Researcher: The target is a DUF4440 domain-containing protein from Alcanivorax, possibly one domain of it: MGQVLTGRRISAYLLLIMLQGLLAACDNTPPEQAIKDALAEIETAIEDGDTGTVMDRLSDNVAIERRGRTLQRKDIHRTLVGIFFRYPNRNLTFTRIQIDLDPVTQKQARVQFTALAWGGKNVLPDDADSYQVDSHWIQDGGWKIESLIN

The starting binder is a nanobody: QVQLVESGGGLVQAGGSLTLSCVASGRTDIIETMGWFRQAPGKEREFVAAIAWSGGSTNYADSVKGRFTISRDDAKNTVYLQMNSLKPEETAVYYCAASLIFTRDYDPVLFIYWGQGTQVTVSS

Predicted complex (target, then binder):
């Protein structure tokens, strides 16, 4: 008796369900959560010495300025490489994250946070250096830093 | 993007004096720290002196403190190293270097622009 035909109909139905599940799994991450995820990625990349991932979170047109001149991306990257080599025991966390999303476009945000950095093995954050960061972010193939203040 | 050119090296007798110059060109206003380093044959590059771009604060290696003076002429984008009471063991290639960070950690890896170097030879 032909139960093979019934099995093929069930397999096609399962493929359609899995395809619909893949479509429903399209990235619908809210912008604020996506920015927090990007910050966590930067945090991990800094601790891992992954300068490439840090640079990928800077927009192509990133405007980190000094005395009215924009730093070139290659100079930022070479400086990070030197710092990561010199200070191999890097510990960093981002706290007090405030995200002000552009309500019109939802593709720009002001992101303010505190970076806590500390060195040495088993050192707790309460002895950390504290840096206040004020940044402008854009959504451009992912959330990326467009400029920094400080 | 920044170019550094040293000059003023040469042969000098022990106890003598020499002034090195480093002319910076290009986007020099991104520099936070300028420094002089030296490398003797078979040795690692070592720190000599540094000057901060803002405020002009200076620092020296212990071995040269009191004999060497670093200074800056902003109008010429030039950093000088005045070397007095030179010793034969100070024979080396002297390098000008620039860092984009303010730092009092003068490890060479933190300096991303380097000159070609100028030879200083101190005869006994």
């Amino acid at each position: 008796m032909g139960q093979v035909l019934t099995g093929r109909r069930i397999s096609a139905y399962l493929l359609l369900i899995m395809l619909q599940g893949l479509l429903a799994a399209c990235d619908n991450t809210p912008p604020e959560q996506a920015i927090k995820d990007a910050l966590a990625e930067i945090e991990t990349a800094i601790e891992d010495g992954d300068t490439g991932t840090v640079m990928d979170r800077l927009s192509d047109n990133v405007a980190i300025e000094r005395r009215g001149r924009t730093l070139q991306r290659k100079d930022i990257h070479r400086t990070l490489v030197g710092i990561f080599f010199r200070y191999p025991n890097r510990n960093l966390t981002f706290t007090r994250i405030q995200i002000d999303l552009d309500p019109v476009t939802q593709k720009q945000a002001r992101v303010q946070f505190t970076a806590l950095a500390w060195g040495g093995k088993n050192v707790l954050p309460d002895d950390a250096d504290s840096y206040q960061v004020d940044s402008h972010w854009i959504q451009d193939g992912g959330w990326k830093i467009e400029s920094l203040i400080n | 993007q920044v170019q550094l050119v040293e000059s003023g090296g040469g042969l000098v007798q022990a106890g003598g004096s020499l002034t090195l110059s480093c002319v910076a060109s290009g986007r020099t206003d991104i520099i936070e720290t300028m420094g002089w380093f030296r490398q003797a044959p078979g040795k690692e590059r070592e720190f000599v002196a540094a000057i901060a771009w803002s405020g002009g604060s200076t620092n020296y290696a212990d071995s040269v403190k009191g004999r060497f003076t670093i200074s800056r002429d902003d109008a010429k984008n030039t950093v000088y190293l005045q070397m007095n009471s030179l010793k034969p063991e100070e024979t080396a290639v002297y390098y000008c270097a620039a860092s984009l960070i303010f730092t009092r950690d003068y490890d060479p890896v933190l300096f991303i622009y380097w000159g070609q170097g100028t030879q200083v030879t101190v005869s006994s």

Where does it sit?

Modeller: On a helical surface including target D75, R78, T79, I83, F85 and R86, strand residues R69 to L71, and loop residues such as R67 and Y87. Numbering is sequential along each chain, not by an antibody scheme. Every structure and effect on binding here is computed, not measured.

Researcher: The first design changes D to Y at position 29 in CDR1, where aspartate packs against target R67 and forms a salt bridge with R69. Is it worth synthesizing for tighter binding?

Modeller: Probably not; predicted binding looks unchanged, so the start remains the running best. Tyrosine loses the salt bridge but keeps R69 packing and a backbone hydrogen bond to R67, suggesting this charge is dispensable.

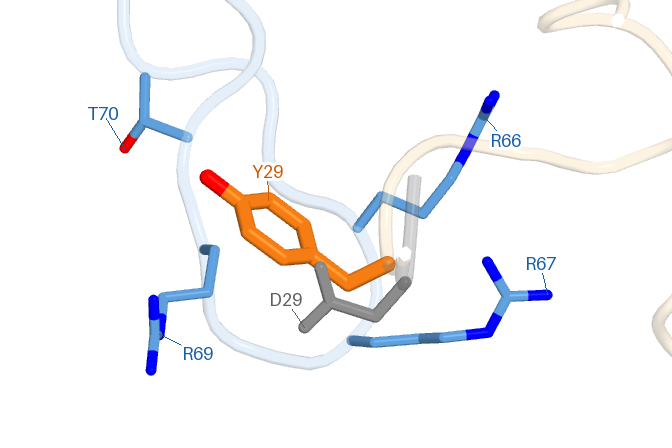
D to Y at position 29 (old side chain gray, new orange), with target R66, R67, R69 and T70 in blue. Here and below, any dashes link polar atoms that lie close in one sampled model; the text counts only contacts that most of the models share.

Researcher: In CDR3, I112 touches target D75 and R78, with a backbone hydrogen bond to R78. Does I to V at position 112 favour or disfavour complex formation?

Modeller: It is predicted to favour it, and valine is carried forward. Valine keeps only the R78 packing, while the salt bridge to target R69 passes from binder D29 to E32. The smaller side chain may let the loops settle differently.

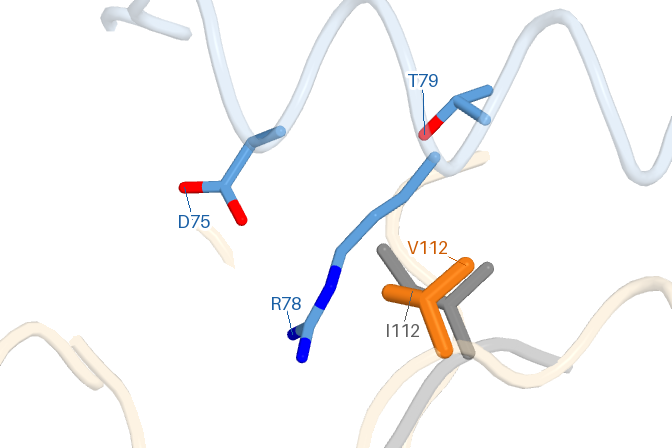
I to V at position 112, with target D75, R78 and T79.

Researcher: CDR3's L100 rests against target L71 and D75. If L to G at position 100 were the only difference from the running best, would binding remain the same?

Modeller: No, it is predicted to fall sharply, and no reliable bound arrangement emerges. Glycine probably both removes packing and loosens the loop.

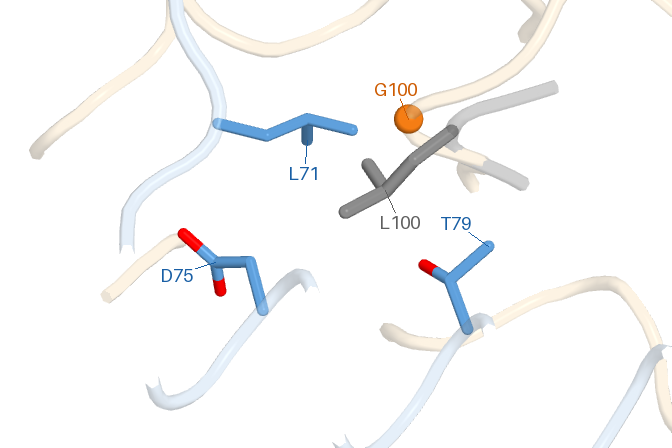
L to G at position 100, with target L71, D75 and T79.

Researcher: CDR3's D105 makes a salt bridge with target R86 and a hydrogen bond to Y87. Does D to L at position 105 leave binding intact?

Modeller: No, modelled binding is badly impaired, and the nanobody's placement becomes uncertain. Leucine's side chain can make neither polar interaction, which is the likely cause.

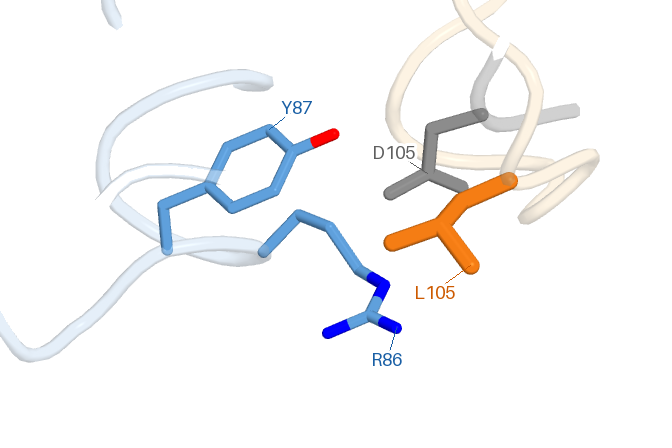
D to L at position 105, with target R86 and Y87.

Researcher: CDR3's I101 touches target I83. Claim: I to L at position 101 beats the running best. Agree or disagree?

Modeller: Agree, it is predicted to bind better, so L101 joins V112. Leucine reaches target T79 as well as I83; branching farther from the backbone seems to fit this helix better.

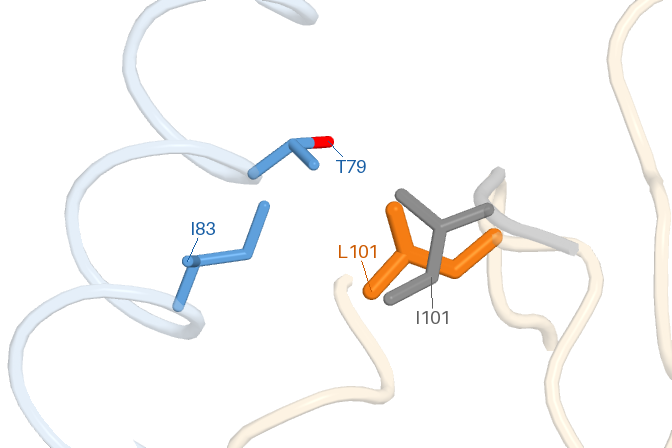
I to L at position 101, with target T79 and I83.

Researcher: In CDR2, W53 only grazes target R69. Is the design with W to F at position 53 worth making for tighter binding?

Modeller: Probably not; computed binding is about the same, and tryptophan stays. Phenylalanine is equally peripheral, so neither ring seems to contribute much.

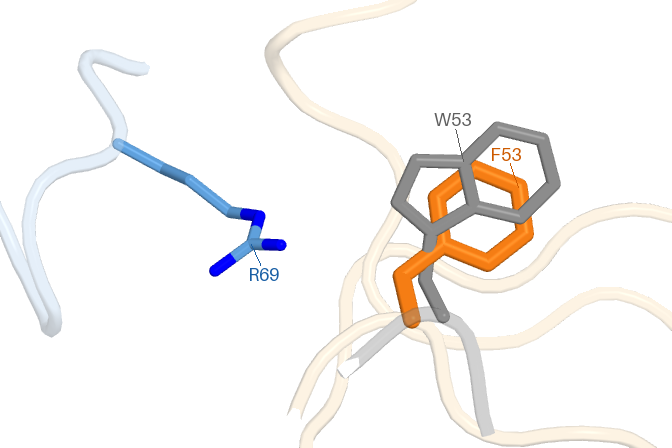
W to F at position 53, with target R69.

Researcher: CDR1's I31 has a backbone hydrogen bond to target R69, which CDR2's S54 just brushes. Is complex formation favoured by I to K at position 31 with S to R at position 54?

Modeller: It is strongly disfavoured in the prediction. The backbone bond survives, but the new arginine lies close to target R67 and R69, and binder E32 loses its R67 salt bridge. Charge repulsion is plausible, though neither mutation can be blamed alone.

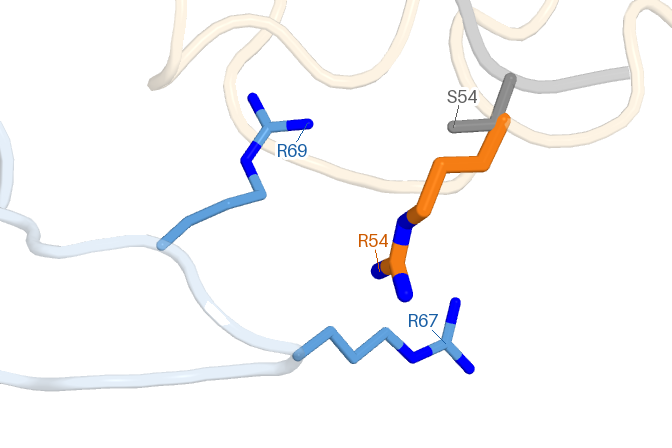
S to R at position 54, with target R67 and R69.

Researcher: If that same lightly touching serine were the only change, S to Q at position 54, would binding remain the same?

Modeller: Yes, it is expected to, and serine stays. Glutamine also hardly reaches target R69, so a longer neutral side chain apparently adds nothing.

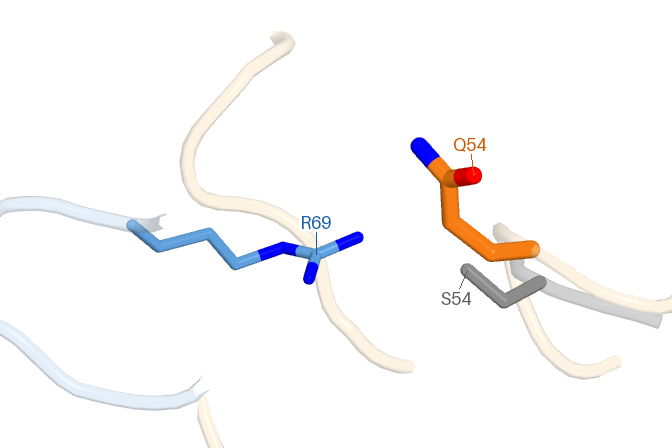
S to Q at position 54, with target R69.

Researcher: In CDR1, D29 now has a backbone hydrogen bond to target R69, and E32 forms salt bridges with R67 and R69. Do D to G at position 29 and E to H at position 32 leave binding intact?

Modeller: No, they impair predicted binding. Glycine makes little contact, and histidine lies against R69 without either salt bridge. Those losses probably outweigh a new bridge from binder R27 to target D75, though the mutations aren't separated.

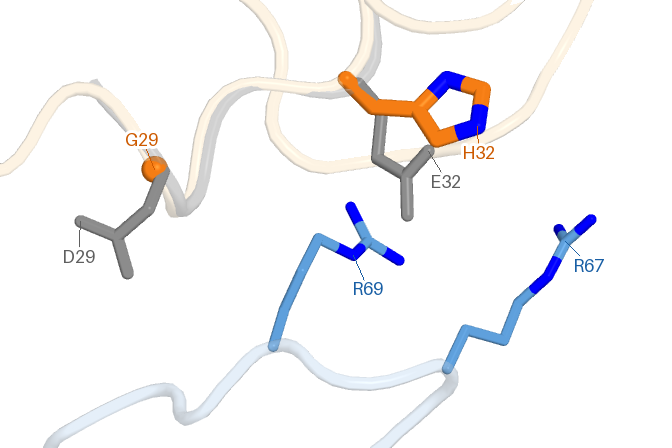
D to G at position 29 and E to H at position 32, with target R67 and R69.

Researcher: CDR3's Y113 packs against target D75 and hydrogen-bonds to it. Claim: Y to F at position 113 makes a better binder. Agree?

Modeller: Disagree; it is predicted to bind worse. Phenylalanine only skims target D75 and R78. The sole chemical difference is the hydroxyl, so its hydrogen bond likely holds the ring in place.

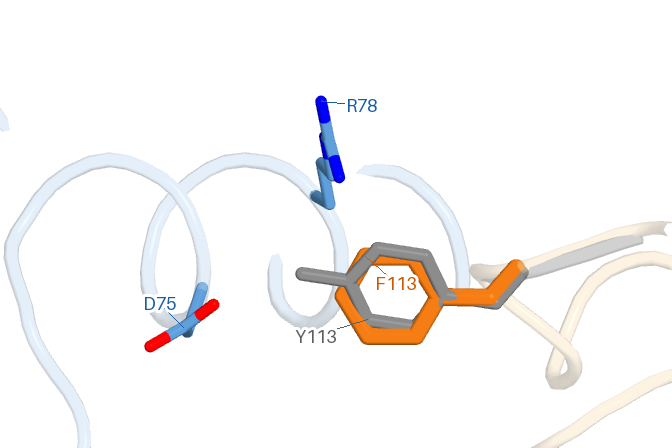
Y to F at position 113, with target D75 and R78.

Researcher: Binder L101 contacts target T79 and I83, while D105 bonds to target R86 and Y87. Is L to M at position 101 with D to E at position 105 worth synthesizing?

Modeller: No, it is expected to bind far worse. Methionine loses T79, while glutamate keeps both polar bonds and shifts its packing from R86 to Y87. Side-chain shape may matter at either position, but these modest changes don't explain so large a drop.

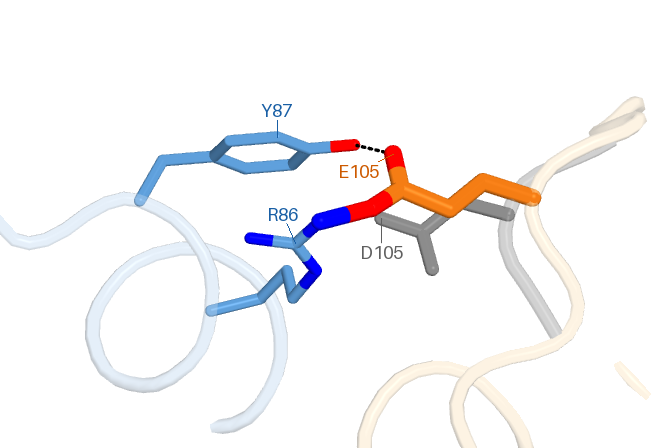
D to E at position 105, with target R86 and Y87.

Researcher: CDR1's I30 sits against target L71, and I31 has its backbone bond to target R69. Do I to Y at position 30 and I to D at position 31 favour or disfavour the complex?

Modeller: They heavily disfavour it, as modelled. Tyrosine lies against R69 instead of L71, aspartate lacks the backbone bond, and binder E32 trades its R69 salt bridge for one with target R66. The pair seems to displace CDR1.

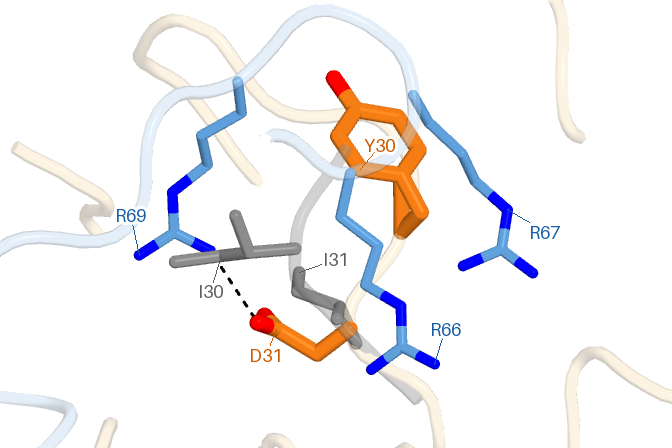
I to Y at position 30 and I to D at position 31, with the old binder overlaid on the new pose near target R66, R67 and R69.

Researcher: Binder S54 grazes target R69, and CDR3's L110 nestles among target I83, R86 and Y87. With S to Q at position 54 and L to Y at position 110, would binding stay the same?

Modeller: No, predicted binding drops steeply, with no dependable placement on the target. The glutamine is neutral alone, so the tyrosine is the likely cause, perhaps being too bulky for that spot.

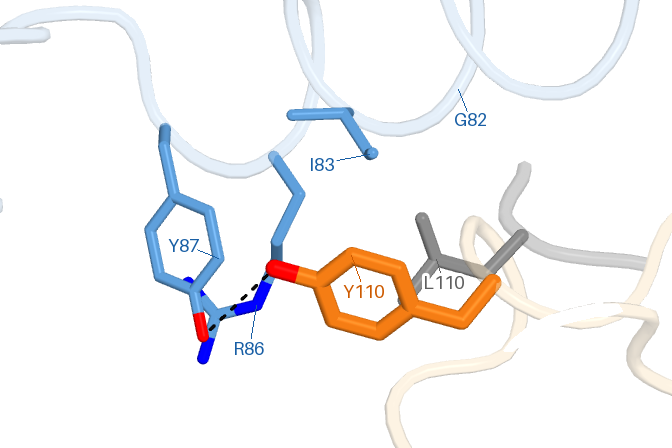
L to Y at position 110, with target G82, I83, R86 and Y87.

Researcher: Back to binder Y113, the hydrogen-bond partner of target D75. Does Y to H at position 113 leave binding intact?

Modeller: No, computed binding is much weaker. Histidine loses D75 and scarcely meets target R78. It can donate a hydrogen bond, but probably lacks tyrosine's reach.

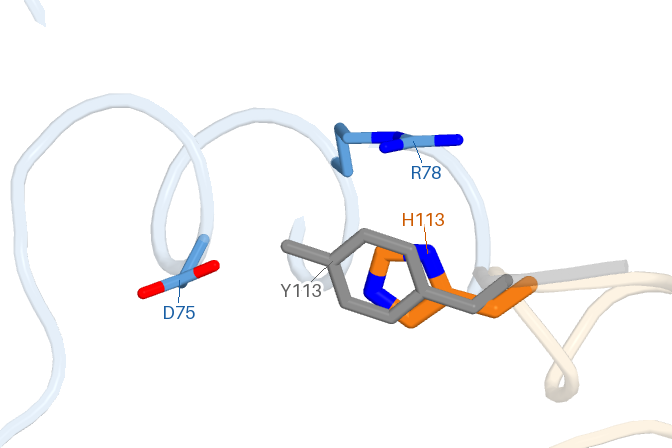
Y to H at position 113, with target D75 and R78.

Researcher: Claim: I to L at position 30, the binder's contact with target L71 in CDR1, improves on the running best. Agree or disagree?

Modeller: Disagree; it is predicted to bind far worse. Leucine still touches L71, but binder E32 loses its salt bridge to target R69, and binder F102 its contact with R67. Isoleucine's shape may help position the surrounding loops.

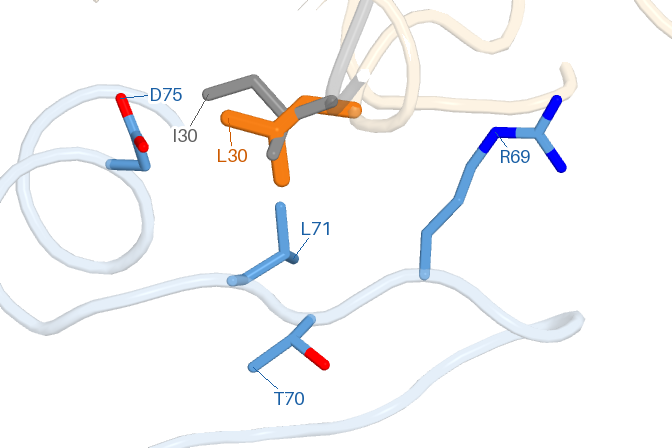
I to L at position 30, with target R69, T70, L71 and D75.

Researcher: Binder E32 pairs with target R67 and R69, and CDR3's F102 leans on R67. Is E to P at position 32 with F to Y at position 102 worth making?

Modeller: No, the prediction is weaker binding. Tyrosine adds contacts with target R66, R69 and D126, but proline makes no salt bridges, and binder I31 loses its backbone bond. The extra contacts apparently cannot compensate; tyrosine's effect alone is unknown.

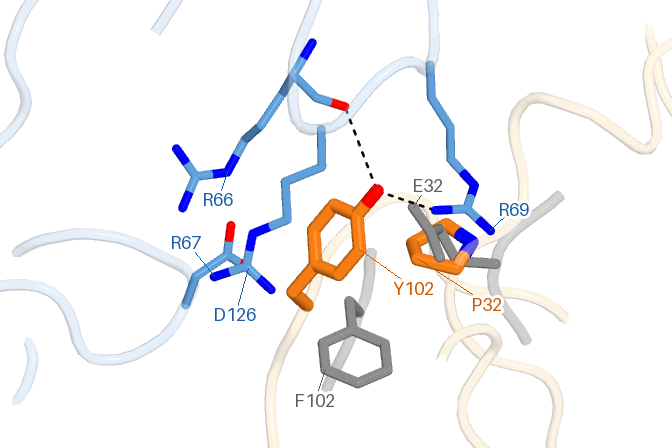
E to P at position 32 and F to Y at position 102, with target R66, R67, R69 and D126.

Researcher: In CDR2, S54 brushes target R69, and G55 has no lasting contact. Is complex formation favoured or disfavoured by S to D at position 54 with G to D at position 55?

Modeller: Favoured, according to the prediction, and both are kept. D54 forms salt bridges with target R67 and R69, while D55 has no consistent partner. Charge complementarity fits the earlier glutamine and arginine results, although neither aspartate is tested alone.

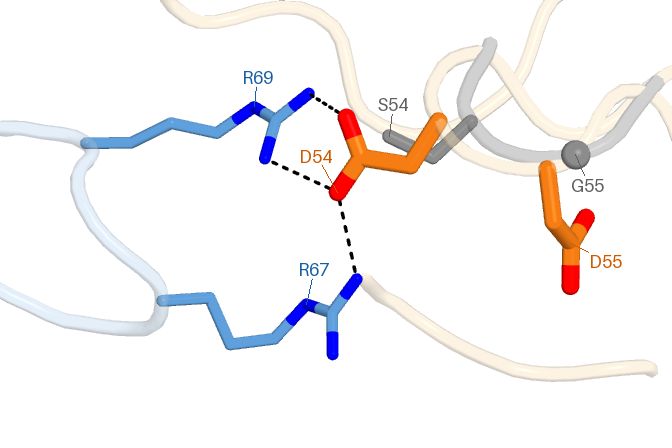
S to D at position 54 and G to D at position 55, with target R67 and R69.

Researcher: Which design is best overall?

Modeller: The one with D54, D55, L101 and V112, which has a confidently modelled interface and far better predicted binding than the start: QVQLVESGGGLVQAGGSLTLSCVASGRTDIIETMGWFRQAPGKEREFVAAIAWDDGSTNYADSVKGRFTISRDDAKNTVYLQMNSLKPEETAVYYCAASLLFTRDYDPVLFVYWGQGTQVTVSS

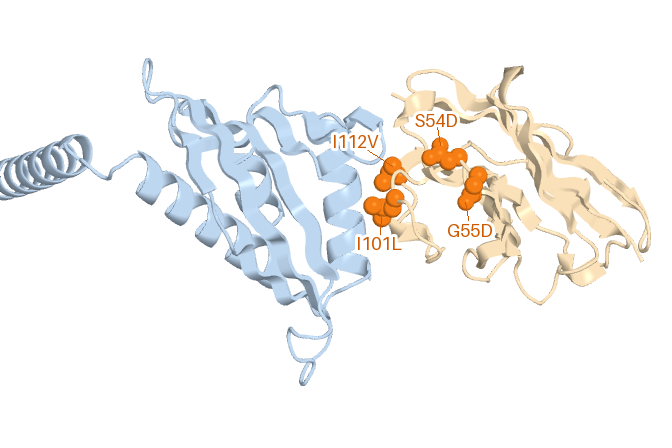
The final complex, with the target pale blue, the binder pale orange and the mutated side chains as orange spheres.

Researcher: What does this target want from a binder?

Modeller: The predictions favour acidic side chains facing its arginines: binder E32 and D54 at target R67 and R69, and binder D105 and D107 at R86, though position 107 is never varied. They also favour closely fitting aliphatic residues: isoleucine at 30 and leucine at 100 against target L71, leucines at 101 and 110 around I83, and valine at 112 against R78. Position 113 does best with tyrosine, whose hydroxyl reaches target D75.

They argue against adding positive charge near target R67 and R69, removing the acids at 32 or 105, stripping the side chain at 100, or enlarging the one at 110. Even swapping isoleucine for leucine needs care, since predicted binding rises at 101 and falls sharply at 30.